The binder covered a patch of a putative quinol monooxygenase from Microbacteriaceae where a helical stretch runs beside a β-strand, presenting hydrophobic side chains, asparagines and exposed backbone. Every structure and outcome here came from computer prediction, and none was measured at the bench.

Target: MNDDPVAAGQAPVDLIARIRAGRGHEESVAGLLAEYGQHVSRSPGTLRFEVYRDADDSSRFVVLERYADQAAFEHHLADPANAEFNGAIAGMVTGASELQFLRS

Starting nanobody (VHH): QVQLQESGGGLVQAGGSLRLSCKASGITVSSYLMTWYRQAPGKERELVALIYPNGSIQTVDSVKGRFTISRDNVQNTVYLEMNNLKPEDTAVYYCNARSSDTLASYWGQGTQVTVSS

Folding the sequences together gives this model.
Amino acid sequence: MNDDPVAAGQAPVDLIARIRAGRGHEESVAGLLAEYGQHVSRSPGTLRFEVYRDADDSSRFVVLERYADQAAFEHHLADPANAEFNGAIAGMVTGASELQFLRS
Amino acid sequence: QVQLQESGGGLVQAGGSLRLSCKASGITVSSYLMTWYRQAPGKERELVALIYPNGSIQTVDSVKGRFTISRDNVQNTVYLEMNNLKPEDTAVYYCNARSSDTLASYWGQGTQVTVSS
């Protein structure tokens, strides 16, 4: 592997992930998210992984995520469970999941 | 051995378009998590878009509808199509390849994108 050209930041990483279940897949997506969230939460670098549904639209999910630092977030992205989860829900959702990074 | 080479950056007017390329050698792009990051002066690097080995993608909200990540497995290249560019998109754009099973990570050298108002 080559050297990282830019050092990763040390500040916690906060983001929102948004997922929209296709019609008829709402409960399946909810179940897969809950199971996946338990796995993600076991990683020491994961400080928050909380799944919510939109109060007005049960097909829309919001995940509040916090990682200890940029390296922890990148480790999460590389976890095989992440690719497996995104593959499992691909036929059950509309569009790609969307990420919104936050600052306090 | 492993090399990622970004290209396609440059100076463009606000509202314009560019397509970035990340040509890989020594790895097969369809077997790696391929990610575009960017870093503006004085800021931390930030995720822009990624594509998983299985073809699923994720994008950040700030570029939704304007940027599209894609992959050409024959050319062993990952693309970032950037439309409706804004001065806020000015940054060095980096390609990253990360193996899910070995945790190996490879970076390109970056390509500069400058969007003038």

Numbering runs sequentially along each chain, rather than by an antibody scheme. At the start, the binder's Leu33 and Leu50 rested on target Leu77, while its Thr59 and Asp61 paired backbone to backbone with target Leu99. A script chose the replacements, applying each set to the current lead, meaning the best design so far.

## Step 1: Y52L and S100G

The binder's Tyr52, in CDR2, hydrogen-bonded to target Asn82 and lay against Asn82, Ala83 and Asn86. Ser100, in CDR3, only grazed target Ala78 and Pro80. With Y52L and S100G swapped in, the nanobody ended up a far weaker predicted binder.

No reliable bound arrangement emerged. Leucine cannot supply the hydrogen bond and glycine may have loosened CDR3, so either could have been responsible. The starting design stayed.

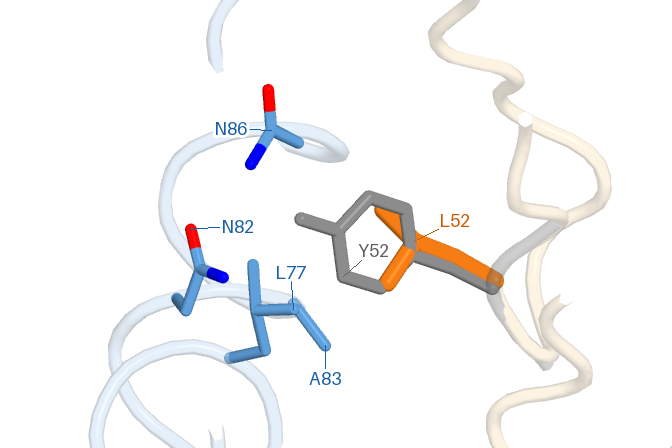
Y52L laid onto the earlier design's pose, with the old side chain gray, the new one orange, and target Leu77, Asn82, Ala83 and Asn86 blue. Dashes in these pictures mark polar contacts in a single prediction; some don't hold up in repeat predictions, and the text doesn't count them.

## Step 2: Y52H, L103I and S105T

Tyr52, the partner of target Asn82, now changed along with CDR3's Leu103, which brushed target Met1 and His75, and Ser105, which brushed target Met1 and Asn2. Swapped into the current lead, the trio boosted predicted binding and was carried forward.

His52 kept the hydrogen bond and the packing on target Asn82 and Ala83, while the binder's Ser56 settled against target Asn86. Neither new CDR3 residue held a steady contact. A smaller polar ring may have suited this spot, though Y52H was not tested alone.

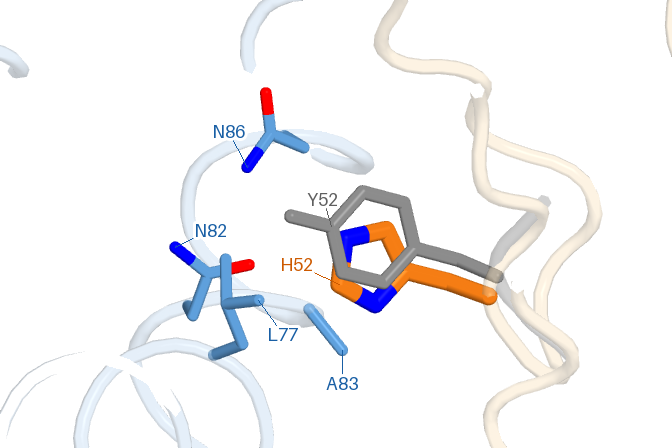
Y52H with target Leu77, Asn82, Ala83 and Asn86.

## Step 3: L50F and H52I

In CDR2, Leu50 leaned on target Leu77 and His52 bonded to target Asn82. Introduced together, L50F and H52I were a major setback for predicted binding and were dropped.

The binder could not be placed with confidence. Isoleucine, like leucine earlier, removed the polar group at position 52, and phenylalanine may also have crowded target Leu77.

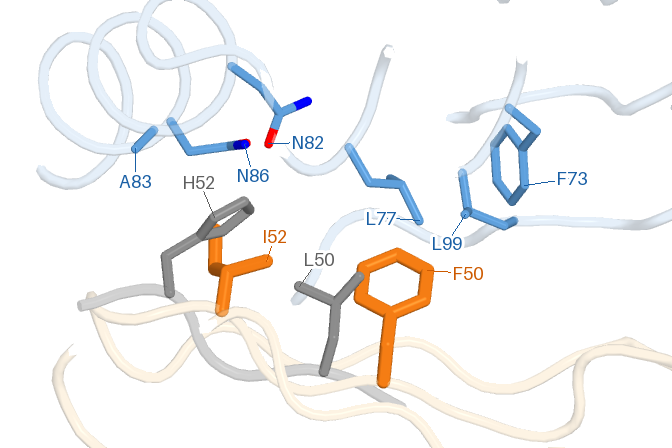
H52I and L50F with target Phe73, Leu77, Asn82, Ala83, Asn86 and Leu99.

## Step 4: H52Q, S56P and S100N

The binder's His52 engaged target Asn82 and Ala83, its Ser56 sat on target Asn86, and its Ser100 skimmed target Ala78 and Pro80. With all three replaced, the design was predicted to bind about like the current lead, which stayed.

Gln52 preserved the bond to target Asn82, Pro56 still met target Asn86, and Asn100 lightly touched target residues 77 to 80 and Ala83. Similar contacts fitted a similar result, though gains and losses could also have cancelled.

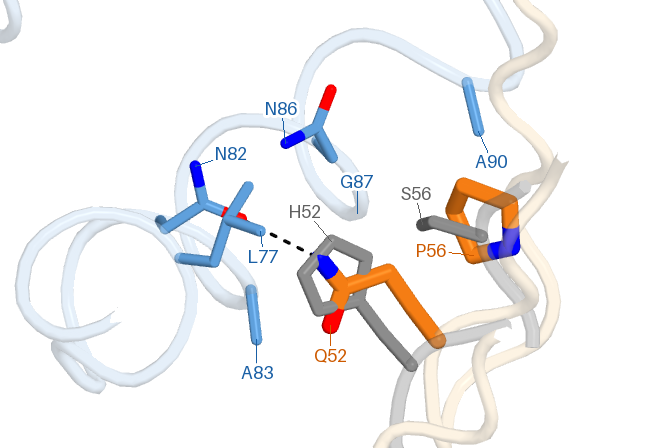
H52Q and S56P with target Leu77, Asn82, Ala83, Asn86, Gly87 and Ala90.

## Step 5: H52Q, I57P and I103K

Besides His52, bonded to target Asn82, this step replaced CDR2's Ile57, which rested on target Ala96, and CDR3's Ile103, which had no steady partner. Put into the current lead, the set impaired predicted binding and was discarded.

Gln52 still bonded to target Asn82, but Pro57 hardly reached target Ala96, and the binder's Ser56 came off target Asn86. Looser CDR2 packing was a plausible cause.

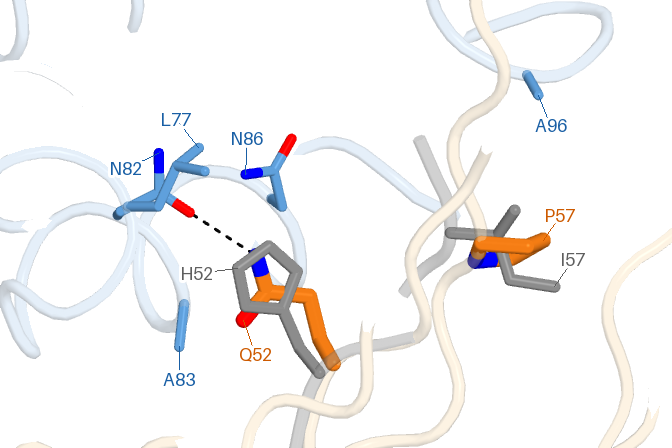
H52Q and I57P with target Leu77, Asn82, Ala83, Asn86 and Ala96.

## Step 6: H52Q

Here only the binder's His52 changed, trading the ring that met target Asn82 and Ala83 for an amide. Introduced alone, H52Q was a large setback for modelled binding, so histidine stayed.

There was no trustworthy pose to inspect. Since glutamine had reached target Asn82 in steps 4 and 5, this more flexible side chain probably depended on its surroundings to hold it there.

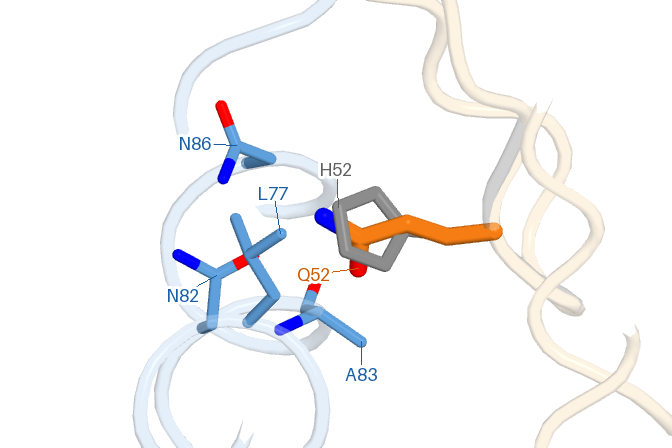
H52Q laid onto the earlier design's pose, with target Leu77, Asn82, Ala83 and Asn86.

## Step 7: S56P and I103K

The binder's Ser56 lay against target Asn86, while its Ile103 made no lasting contact. With S56P and I103K swapped in, the nanobody ended up a stronger predicted binder and became the current lead.

Pro56 kept the contact with target Asn86, and Lys103 just reached target His75, so contacts explained little. Proline may have steadied the CDR2 turn by restricting its backbone, and lysine may have suited an exposed site, but their effects were not separated.

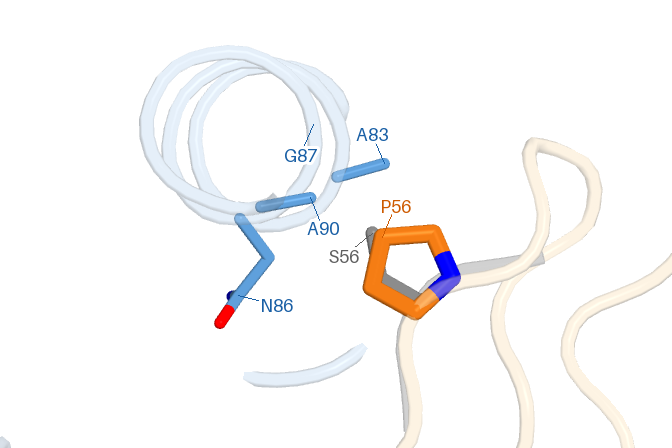
S56P with target Ala83, Asn86, Gly87 and Ala90.

## Step 8: T105M

Thr105, in CDR3, made only glancing contact with target Asn2. Swapped into the current lead, T105M did not appreciably alter predicted binding and was not kept.

Met105 brushed target Met1 and Asn2. Chain ends are often mobile, so the longer side chain probably found nothing firm to settle against.

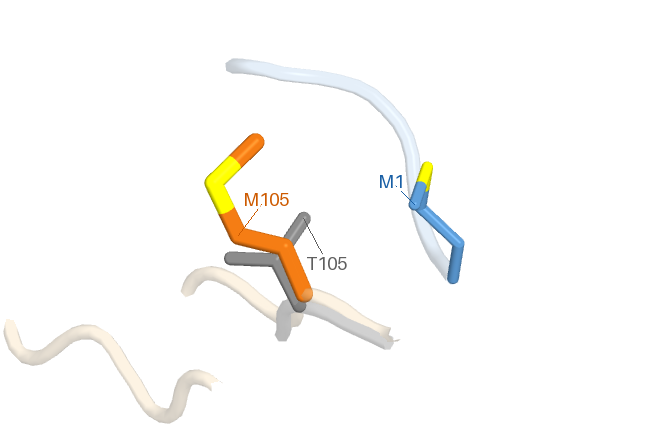
T105M with target Met1.

## Step 9: H52Q, I57P and R98L

The binder's His52 now touched target Asn82, Ala83 and Asn86, its Ile57 rested on target Ala96, and CDR3's Arg98 lay on target Ala78. Introduced into this binder, H52Q, I57P and R98L were an improvement for predicted binding, and all were kept.

Gln52 hydrogen-bonded to both target Asn82 and the backbone of target Leu77. Pro57 sat on target Ala96 and formed a backbone hydrogen bond with target Ser97, while Leu98 retained the contact with target Ala78. The binder's Pro56 gained packing on target Ala90 and Val93, and its Gln58 switched its hydrogen bond from target Ser97 to Asn86.

This design differed from the step 5 variant only in having Pro56 and Leu98. Adjacent prolines may have shaped CDR2 to fit both helix and strand, but R98L could also have contributed.

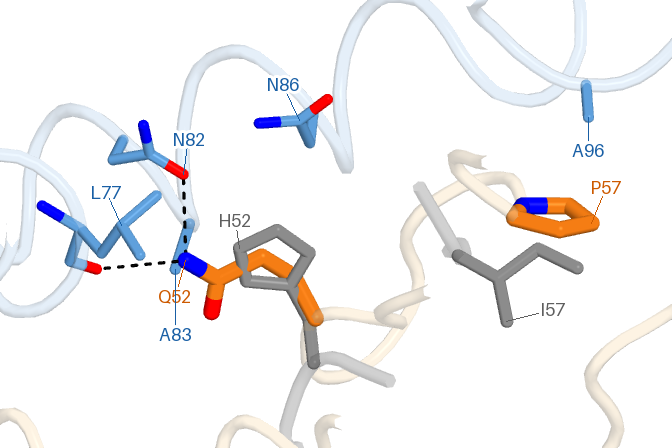
H52Q and I57P with target Leu77, Asn82, Ala83, Asn86 and Ala96.

## Step 10: L33N

Leu33, in CDR1, made hydrophobic contact with target Leu77. With L33N swapped in, the design ended up a much weaker binder in the prediction and was set aside.

Asn33 hydrogen-bonded to the backbone of target Leu77, but the binder's Gln52 lost its own bond there, and its Gln58 lost the bond to target Asn86. A new polar contact apparently could not repay the lost leucine packing and the disturbed network.

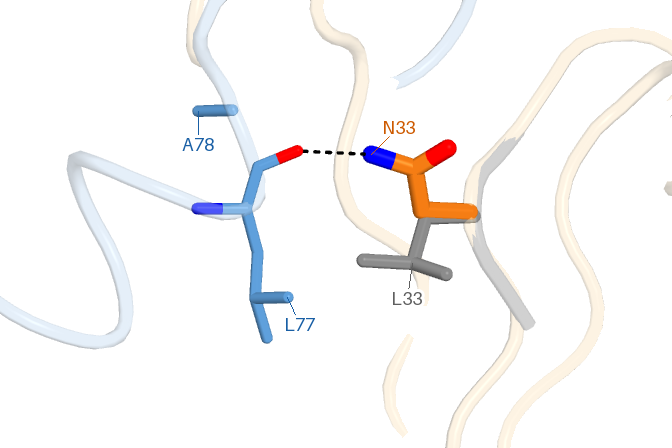
L33N with target Leu77 and Ala78.

## Step 11: P53G and G55L

In the CDR2 turn, Pro53 grazed target Ala83, and Gly55 skimmed target Asn86, Gly87 and Ala90. Placed in the current lead, P53G and G55L severely impaired computed binding and were dropped.

Leu55 pressed against target Asn86, but the binder's Gln52 lost its hydrogen bonds to target Leu77 and Asn82. Proline restricts a backbone and glycine permits unusual angles, so either replacement could have reshaped the turn.

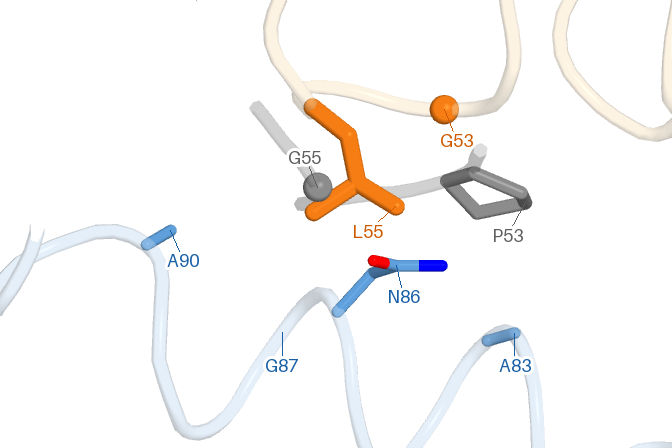
G55L and P53G with target Ala83, Asn86, Gly87 and Ala90.

## Step 12: Q58Y

CDR2's Gln58 bridged helix and strand, hydrogen-bonding to target Asn86 and lying against target Ser97. Introduced here, Q58Y was a severe setback for predicted binding, so glutamine stayed.

The prediction gave no dependable complex. A rigid aromatic ring was probably too bulky for this junction and poorly placed to reproduce the amide's bond.

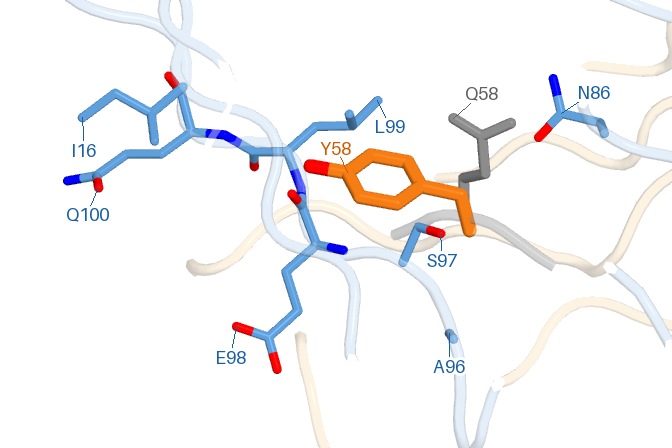
Q58Y laid onto the earlier design's pose, with target Ile16, Asn86, Ala96, Ser97, Glu98, Leu99 and Gln100.

## Step 13: L50H

The binder's Leu50 sat against target Leu77. With L50H swapped in, the nanobody ended up a weaker predicted binder, and leucine was retained.

His50 still touched target Leu77, but the binder's Gln58 lost its bond to target Asn86 and picked up contact with target Leu99. A flat, polar ring likely matched this hydrophobic spot less well and unsettled its neighbour.

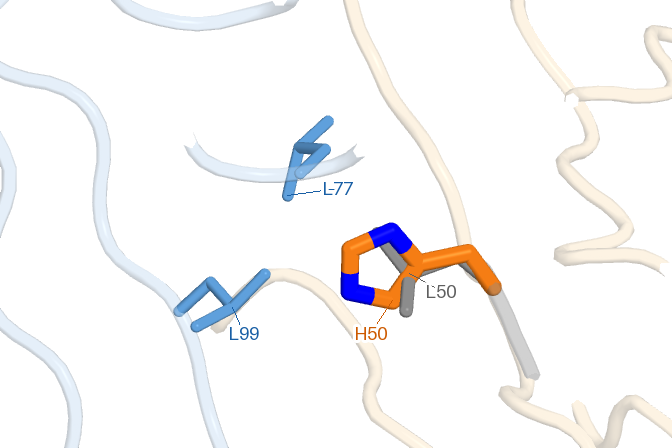
L50H with target Leu77 and Leu99.

## Step 14: N54R

Asn54, in the CDR2 turn, lightly touched target Asn86, Gly87 and Ala90. Swapped into the current lead, N54R left predicted binding essentially unaltered and was not adopted.

Arg54 rested on target Gly87 but gained no salt bridge. It probably remained largely in solvent, where extra length added little.

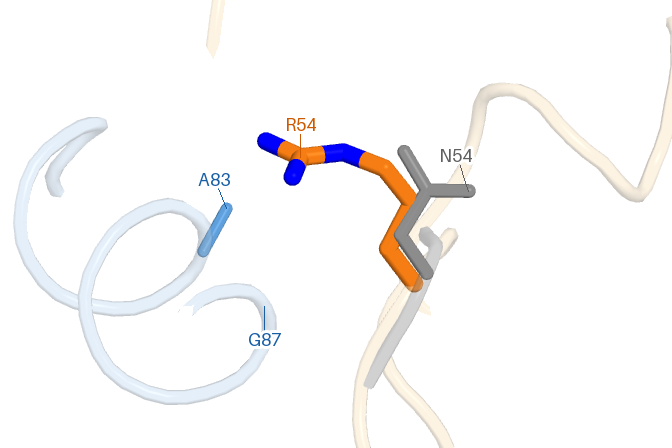
N54R with target Ala83 and Gly87.

## Step 15: S100N

By now, CDR3's Ser100 lay against target Ala78 and Pro80. Introduced into this binder, S100N was an improvement for modelled binding and was carried forward.

Asn100 hydrogen-bonded to the backbone of target Leu77 and Ala78 and packed against target Ala78 and Ala83. Its amide probably reached carbonyls at the helix end that serine could not. The same replacement had made only light contacts in step 4, suggesting that the surrounding interface mattered.

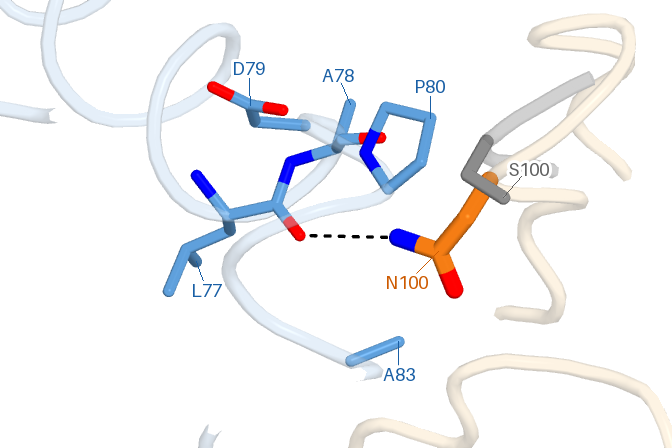
S100N with target Leu77, Ala78, Asp79, Pro80 and Ala83.

## Step 16: N54H

The binder's Asn54 still only skirted target Asn86, Gly87 and Ala90. With N54H swapped in, the design was expected to bind much like the current lead, so asparagine stayed.

His54 made the same faint contacts. As with arginine, this pointed to a tolerant position on the rim.

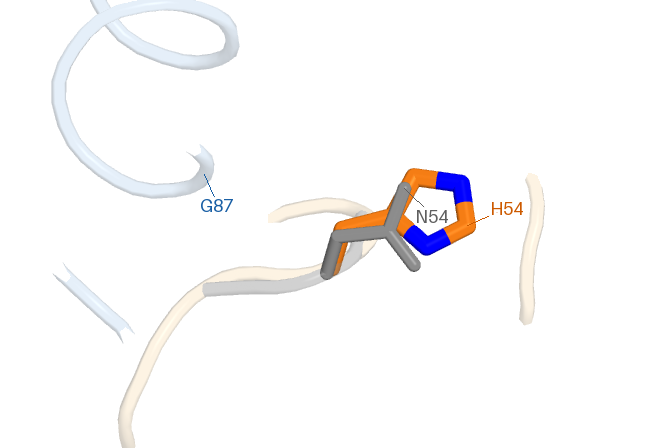
N54H with target Gly87.

## What this target wants

The best design came from step 15. It carried Y52Q, S56P, I57P, R98L, S100N, L103K and S105T, had a confidently modelled interface, and was predicted to bind far better than the start.

Final design: QVQLQESGGGLVQAGGSLRLSCKASGITVSSYLMTWYRQAPGKERELVALIQPNGPPQTVDSVKGRFTISRDNVQNTVYLEMNNLKPEDTAVYYCNALSNDTKATYWGQGTQVTVSS

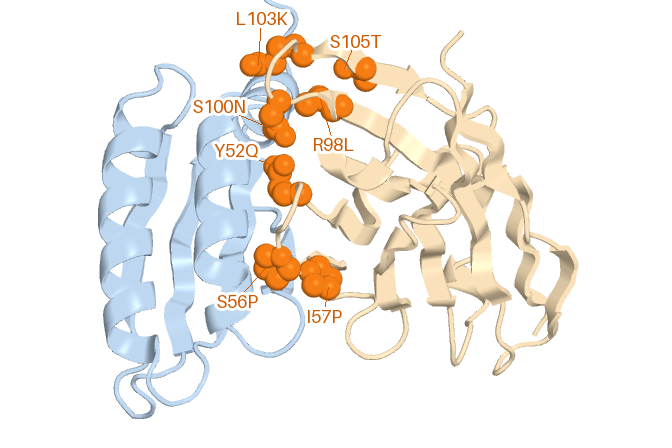
The whole final complex, with the target pale blue, the binder pale orange and the side chains that differ from the start as orange spheres.

On the helical side, the predictions favored leucines at binder positions 33 and 50 against target Leu77, surrounded by well-placed polar groups. These were Asn100 for the backbone of target Leu77 and Ala78, Gln58 for target Asn86, and a hydrogen-bonding side chain at 52 for target Asn82. Histidine served there early, whereas glutamine was part of a gain only alongside Pro56, Pro57 and Leu98.

Along the strand, the favored design paired the backbone of binder residues 57, 59 and 61 with target Ser97 and Leu99. Its framework added Leu47 on target Phe73, Val60 on target Phe101 and a salt bridge from Lys64 to target Glu98, although these framework positions were never varied.

Binder positions 54 and 105 tolerated the replacements tried. The predictions argued against polar residues at 33 or 50, tyrosine at 58 and glutamine at 52 without supporting changes. From combined replacements only, they also disfavored aliphatic residues at 52, phenylalanine at 50 and giving up the turn's Pro53 and Gly55.